Changing an antibody Fv against a FeoA-like protein

A phenylalanine on a helix near the amino terminus stands out in the site this antibody faces. It belongs to the target, a ferrous iron transporter FeoA-like domain-containing protein, and shares a largely nonpolar surface with an arginine. All structures and binding effects described here come from computation, not experiment.

Target sequence: MIPLAFLPDGAKGIVRGIAGGYGVRRRLYELGFVEGTEVIVVRNMGAGPLIVSVYGSRLALGRGVAMKVLVEVGS

Starting antibody: VH: EVQLVESGGGLIQPGGSLRLSCSASEFSLSNYFMTWVRQAPGKGLEWVSIISPSGDTLYADSVKGRFSISRDDSRNTLYLQMNSLRAEDTAVYYCARLLLRLARGLASLTFDIWGQGTMVTVSS VL: QSALTQPPSASGSPGQSVTISCTGTRSDVSAYLFVSWYQQHPGKAPKLIISEEDIRPSGVPARFSGSKSGNRASLTVSGLQTEDEADYYCSSYDSEELELVFGTGTKVTVL

Modelled complex:
């Protein structure tokens, strides 16, 4: 597993865990980042937010949050 | 031809600060994960810090809050700012390029290019 | 203290094979991700010799090979030569601690 923030544009990650305290995990769970969720990196460029697709919807993640979502590379 | 050259090591007292530099040749370090690894005299390798192409950072627990990794893309140079130095920070510090590969549905992180190291001695 | 344990030493005569193990010490350590191997001669920087458990980078002699079974990775040096005398380290990512980890290191001696 590696941080979601490490994946390049177009890569697919499968959520396997959330690093951090209860508040971070609860918030990410409410956004749909639960075990087994497929996340596709739409844009990971420069210092800006990470843009992902989850359940077919795009959303922006702050870099600190994206470093706490732990993924396995999807097949 | 592809090279990393560290500099800035030296003798420093406990509690002091030091900034290490790592100059990259023949590749743009902003396109790669870059890392610092240290080795205390007679000991094994210890990972210190990483910076992603996007600027995300991670630190070993032993250095969190005291060390800061950064880069200057215009100078193609990686830095390690070391504050509140302790005797146990005495080591050769290597910079290295970390290659991320996505293969067989998995990710790998490997240290593919290493510099020669710069020695930091923390002693009263 | 390292999450990856290696034997401290290994030895062989020229032409023999030496195998070095790298074992995860915690079930939560990502030793089951890709393990890479590094060779370090005295006074020199480490050099990548095996990537992704069993992939040999260009320029690394074919006598170096890697394998993995469960939480145990292995480096084999066949046809041992005097220049293979060095320290060898495995490495992997620890997803629980969010750290890159090196094994404890193995000194290979050619007799």
């Amino acid at each position: 597993m590696i941080p979601l923030a490490f994946l390049p544009d177009g890569a697919k990650g499968i959520v396997r865990g959330i690093a951090g305290g209860y508040g971070v995990r609860r918030r990410l769970y409410e956004l749909g980042f639960v075990e087994g969720t497929e996340v596709i990196v739409v844009r990971n460029m420069g210092a800006g937010p990470l843009i992902v697709s989850v359940y077919g919807s795009r959303l922006a993640l702050g870099r600190g949050v994206a470093m706490k979502v732990l993924v396995e590379v999807g097949s | 031809e592809v090279q990393l050259v560290e500099s800035g090591g030296g003798l420093i007292q406990p509690g002091g600060s030091l900034r290490l530099s790592c100059s990259a040749s023949e590749f743009s370090l902003s396109n790669y994960f870059m890392t610092w690894v240290r080795q205390a005299p007679g000991k094994g390798l210890e990972w210190v810090s990483i910076i992603s192409p996007s600027g995300d950072t991670l630190y070993a627990d032993s250095v969190k809050g005291r060390f800061s990794i950064s880069r200057d893309d215009s100078r193609n140079t990686l830095y390690l700012q070391m504050n509140s130095l302790r005797a146990e920070d005495t080591a050769v510090y290597y910079c290295a390029r970390l290659l991320l590969r996505l293969a067989r549905g998995l990710a790998s992180l490997t240290f593919d290019i290493w510099g020669q190291g710069t020695m930091v001695t923390v002693s009263s | 203290q390292s999450a990856l344990t290696q034997p401290p030493s290994a030895s062989g005569s020229p032409g023999q094979s030496v195998t070095i193990s790298c074992t995860g010490t915690r079930s939560d350590v990502s030793a089951y991700l890709f393990v890479s191997w590094y060779q370090q001669h005295p006074g020199k920087a480490p050099k990548l010799i095996i990537s992704e458990e069993d992939i040999r980078p260009s320029g690394v002699p074919a006598r170096f090979s890697g394998s993995k079974s469960g939480n145990r990775a292995s480096l084999t040096v066949s046809g041992l030569q005097t220049e293979d005398e060095a320290d060898y380290y495995c490495s992997s990512y620890d997803s629980e601690e969010l750290e890159l980890v090196f094994g404890t290191g193995t000194k290979v001696t050619v007799l």

Antibody residues carry H: for the heavy chain or L: for the light chain, and target residues have no prefix. Numbering is sequential along each chain rather than by an antibody scheme. Each mutant is built from and compared with the template, the best design so far, which at first is the starting antibody.

The first mutant combines D to F at position H:56, in CDR-H2, with L to V at position H:106, in CDR-H3. H:D56 forms a salt bridge with R63 and rests against M67, while H:L106 grazes V73. The takeaway for this pair is that predicted binding deteriorates. No reliable bound structure emerges. Losing the charge that pairs with R63 is a plausible cause, but the two changes cannot be separated.

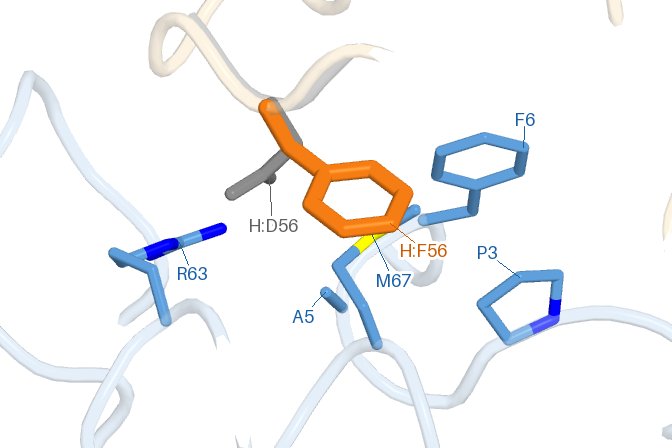
D to F at position H:56, overlaid on the template's pose, with the old side chain gray, the new one orange and target residues, including F6, R63 and M67, blue. Only one of the repeated predictions is pictured each time, with dashes for its possible hydrogen bonds; the discussion ignores those that don't recur across predictions.

Next comes S to D at position H:54, where the CDR-H2 serine makes a hydrogen bond to N44. The modelled complex is likely far looser than the template's, and its geometry is uncertain. Aspartate is larger than serine and puts a second negative charge close to H:D56, so crowding or repulsion may disturb the loop.

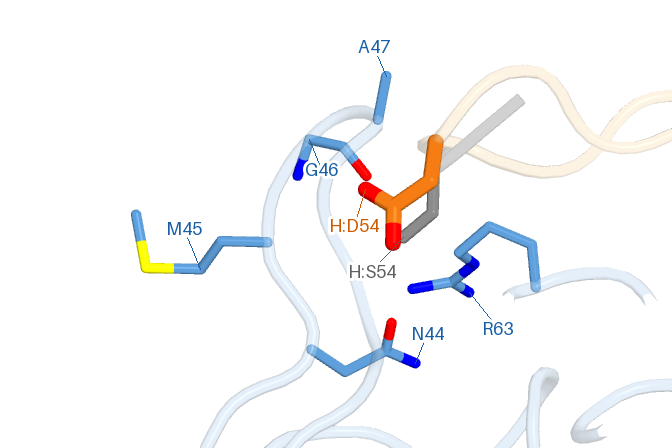
S to D at position H:54, overlaid on the template's pose beside target N44, M45 and R63.

In CDR-L3, L to Y at position L:98 replaces a leucine that lies against L70 on a target strand. The change appears highly detrimental to predicted binding. The antibody can no longer be placed with confidence. Two leucines can nest closely, and a longer, rigid ring with a polar tip probably fits that space poorly.

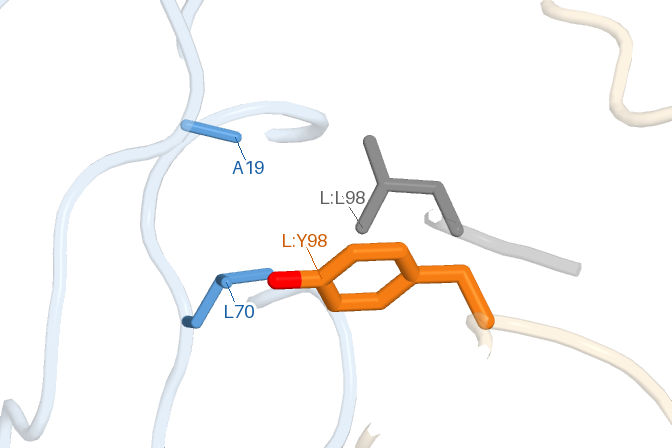
L to Y at position L:98, with target A19 and L70.

A to P at position H:107 alters a CDR-H3 alanine that contacts I2. This change leaves computed affinity about the same and is not kept. The antibody shifts on the target, and the proline only brushes I2, F6 and V73. H:I50 gains contact with F6 while H:S54 loses its hydrogen bond to N44, so gains and losses may cancel.

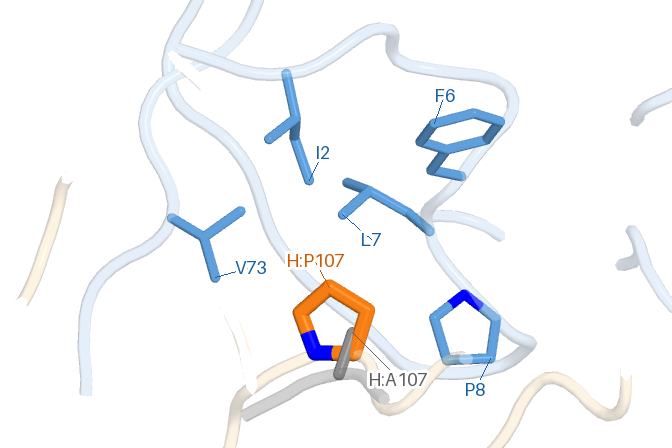
A to P at position H:107, with the template overlaid on the new pose near target I2, F6 and V73.

Another mutant pairs F to G at position H:33 with L to I at position H:102. H:F33, in CDR-H1, meets the target's F6, and H:L102, in CDR-H3, covers L7, P8 and V73. The mutant is predicted to be a severely compromised binder, with no dependable placement. Glycine removes an entire aromatic ring, and isoleucine moves a branch closer to the backbone. Either could spoil the nonpolar fit.

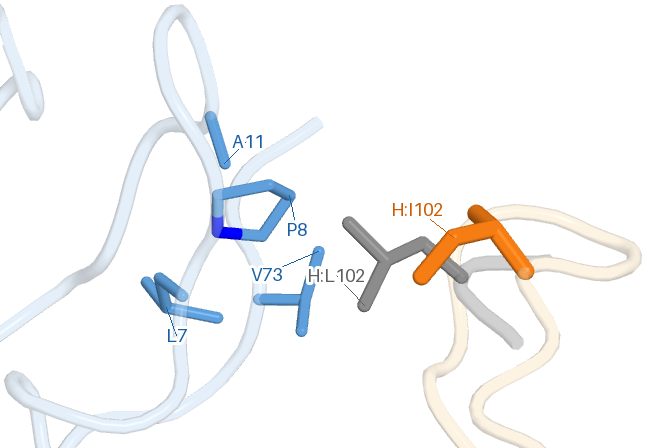
L to I at position H:102, overlaid on the template's pose by target L7, P8 and V73.

L to A at position H:58 shortens a CDR-H2 side chain that touches both F6 and M67. Here, predicted binding deteriorates sharply, and no clear bound arrangement remains. Leucine spans nonpolar residues from two target helices, and alanine's methyl group is presumably too short to do so.

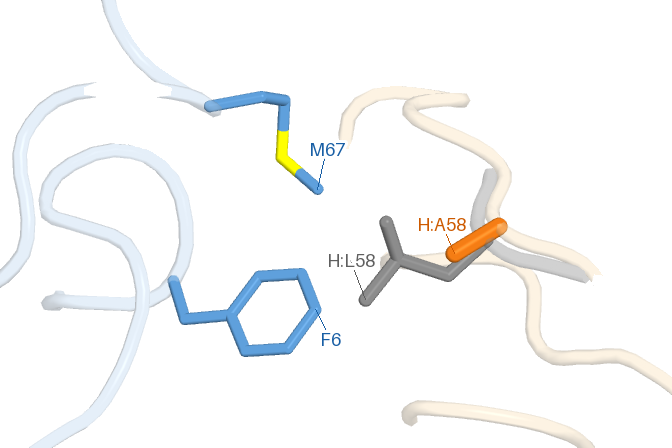
L to A at position H:58, overlaid on the template's pose with target F6 and M67.

L to W at position H:58 comes together with G to Y at position H:105. The leucine lies against F6 and M67, while the CDR-H3 glycine skims V73 and G74. The complex is predicted to be looser than the template's. Its contacts cannot be read reliably. Both changes add a bulky ring, and either may demand more room than the surface offers.

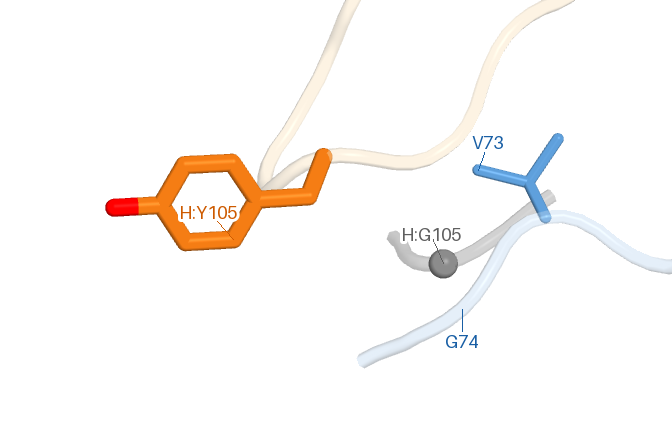
G to Y at position H:105, overlaid on the template's pose near target V73 and G74.

S to G at position H:54 removes the side chain of the serine that hydrogen-bonds to N44. The change appears beneficial to predicted binding, and this mutant becomes the template. The glycine backbone now bonds to R63, and in the other chain L:S95 gains a hydrogen bond to the backbone of M1. Glycine's small size and flexibility may let CDR-H2 approach the arginine more comfortably.

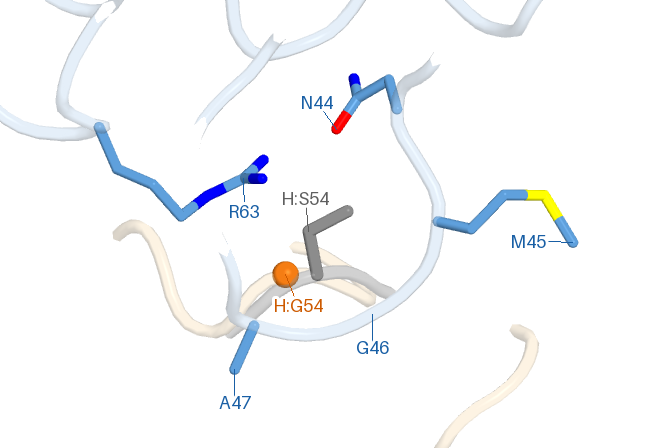
S to G at position H:54, with target N44, G46, A47 and R63.

On this template, L to Q at position H:58 puts an amide where leucine meets F6 and M67. The change greatly decreases computed affinity and leaves no trustworthy structure of the complex. Glutamine has ample reach, so length alone seems insufficient. Burying its polar end against these nonpolar residues would probably cost hydrogen bonds to water without replacing them.

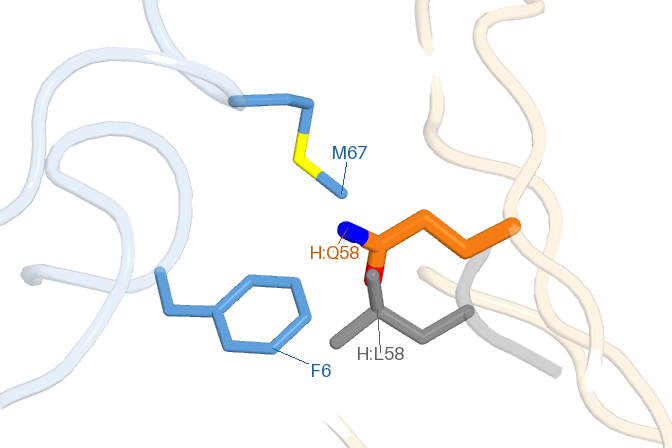
L to Q at position H:58, with target F6 and M67.

G to T at position H:54 gives a branched side chain to the residue whose backbone bonds to R63. In the prediction, this mutant behaves as a weaker binder, so glycine stays. Threonine contacts N44 and M45 and still bonds to R63, but L:Y93 and L:S95 both lose hydrogen bonds to the backbone of M1. The added bulk may nudge the whole Fv, so that a local gain is paid for across the interface.

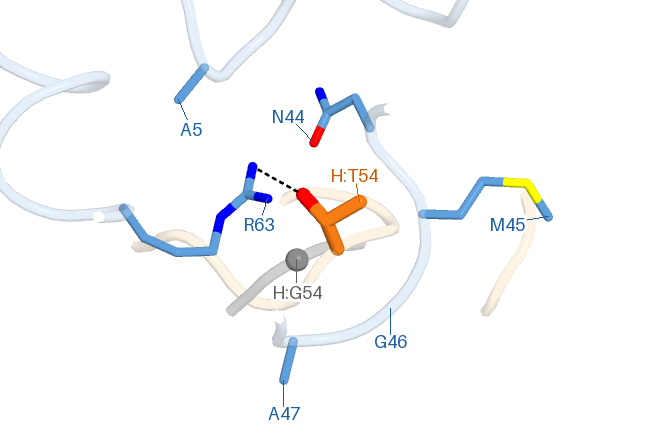
G to T at position H:54, with target N44, M45 and R63.

Within CDR-H3, L to Q at position H:100 accompanies G to E at position H:105. The leucine lightly touches F6 and P8, as the glycine does V73 and G74. The takeaway is a steep fall in predicted binding. The bound position is unresolved. Both changes bring polar groups toward a nonpolar surface, and replacing glycine may also restrict the loop, but neither change can be singled out.

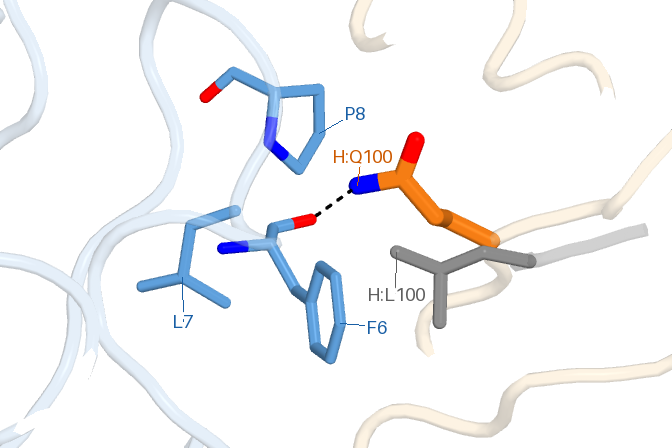
L to Q at position H:100, with target F6, L7 and P8.

The next mutant carries T to I at position H:57 and Y to H at position L:93. H:T57 makes marginal contact with M67, while L:Y93 bonds to the backbone of M1 and leans on I2. The computed complex is likely much looser than the template's and has no well-defined arrangement. Histidine may be too short to reach M1 as tyrosine does, although the heavy-chain change could also contribute.

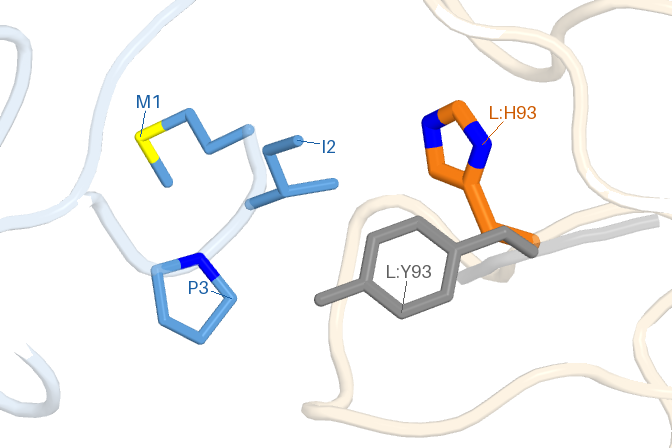
Y to H at position L:93, overlaid on the template's pose beside target M1, I2 and P3.

L to E at position H:58 is joined by L to I at position H:102. The first leucine contacts F6 and M67, and the second L7, P8 and V73. The pair appears very damaging to predicted binding, and no credible bound structure results. A charge beside F6 and M67 is a likely liability, in keeping with the glutamine result. Isoleucine at H:102 has not been tried alone, so its share is unknown.

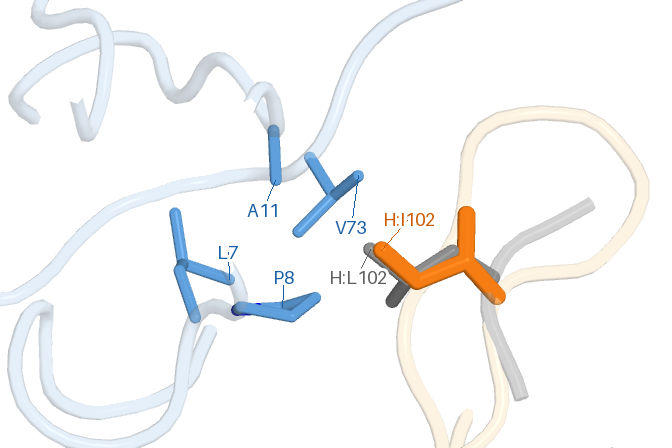
L to I at position H:102, with target L7, P8, A11 and V73.

A to R at position L:31, in CDR-L1, comes with D to S at position L:54, in CDR-L2. Neither original residue contacts the target consistently. Together the changes increase predicted affinity, and both pass into the template. The new residues make no lasting contact either, so the contacts do not explain the gain. Both make the light chain more positive, which could act indirectly, but that is conjecture.

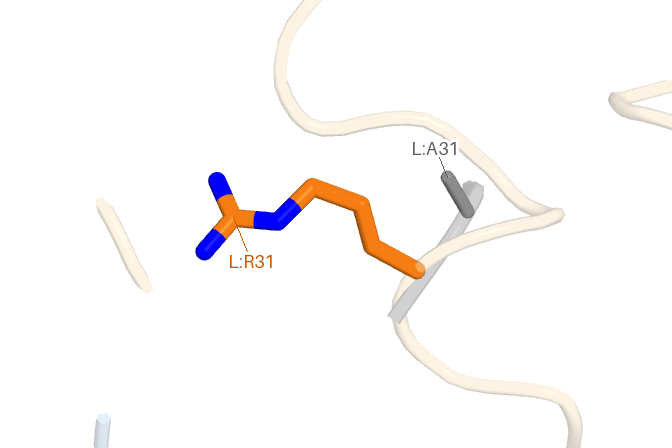
A to R at position L:31, with no target residue near enough to draw.

F to Y at position H:33 adds a hydroxyl to the ring that sits against F6. The mutant is modelled as a far poorer binder, and its orientation on the target is uncertain. Because the ring is retained, the result suggests a snug, nonpolar setting that lacks either room or a hydrogen-bond partner for the hydroxyl.

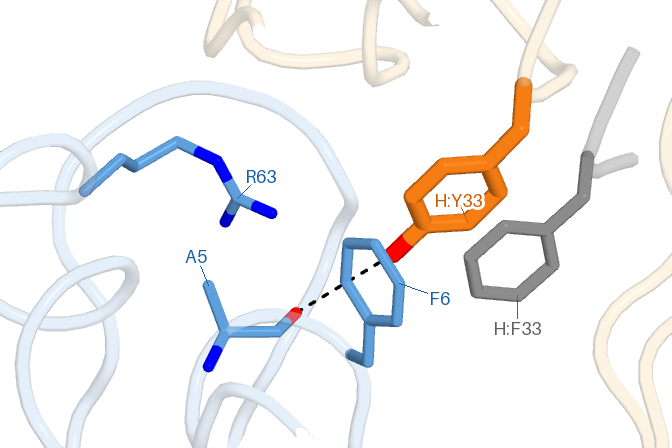
F to Y at position H:33, with target A5, F6 and R63.

L to F at position H:109 enlarges a CDR-H3 residue that has no consistent contact with the target. Here, predicted binding improves greatly, and the change joins the template. The new ring lies against both I2 and F6. It probably fills space that leucine could not reach, burying more nonpolar surface and giving F6 another aromatic neighbor.

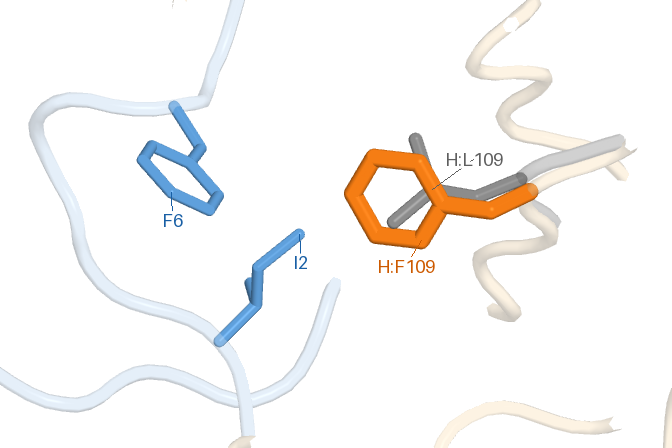
L to F at position H:109, with target I2 and F6.

D to K at position H:56 reverses the charge of the residue that pairs with R63 and touches M67. The complex is expected to be far looser than the template's, and no convincing placement is found. Lysine cannot keep the salt bridge and probably repels the arginine. This agrees with the earlier mutant carrying phenylalanine here, which also lacks the acid.

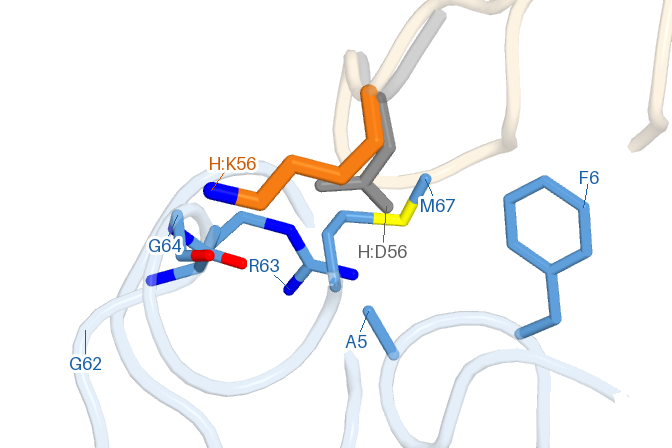
D to K at position H:56, overlaid on the template's pose near target F6, R63 and M67.

The best design overall carries S to G at position H:54, L to F at position H:109, A to R at position L:31 and D to S at position L:54. It is predicted to bind far better than the starting antibody, and its interface is modelled with confidence.

Final antibody: VH: EVQLVESGGGLIQPGGSLRLSCSASEFSLSNYFMTWVRQAPGKGLEWVSIISPGGDTLYADSVKGRFSISRDDSRNTLYLQMNSLRAEDTAVYYCARLLLRLARGLASFTFDIWGQGTMVTVSS VL: QSALTQPPSASGSPGQSVTISCTGTRSDVSRYLFVSWYQQHPGKAPKLIISEESIRPSGVPARFSGSKSGNRASLTVSGLQTEDEADYYCSSYDSEELELVFGTGTKVTVL

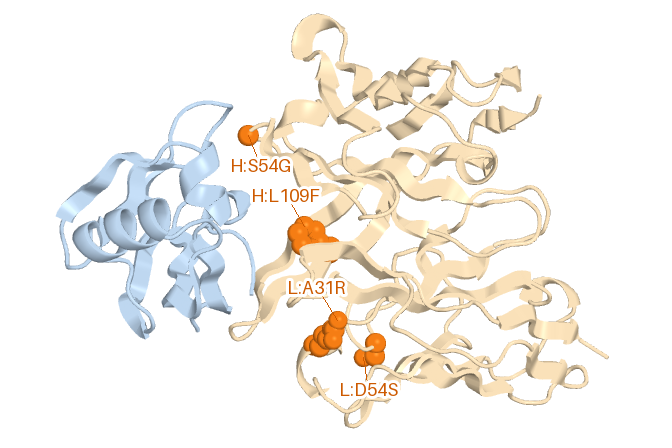
The whole final complex, with the target pale blue, the antibody pale orange and side chains that differ from the start as orange spheres.

For this target, the predictions favor a close nonpolar enclosure of F6, built from phenylalanines at H:33 and H:109 and a leucine at H:58 that also reaches M67, with the small H:S52 alongside. They favor an aspartate at H:56 to pair with R63, supported by the backbone of a glycine at H:54. Around this core, the best design keeps H:L102 on L7, P8 and V73, L:L98 on L70, and hydrogen bonds from L:Y93 and L:S95 to the backbone of M1. Arginine at L:31 and serine at L:54 are supported only as a pair.

The predictions argue against a short or polar residue at H:58, tyrosine at H:33 or L:98, aspartate or threonine at H:54, and a positive charge at H:56. They reward added bulk at H:109, where a nonpolar ring can reach I2 and F6 while the existing contacts stay in place.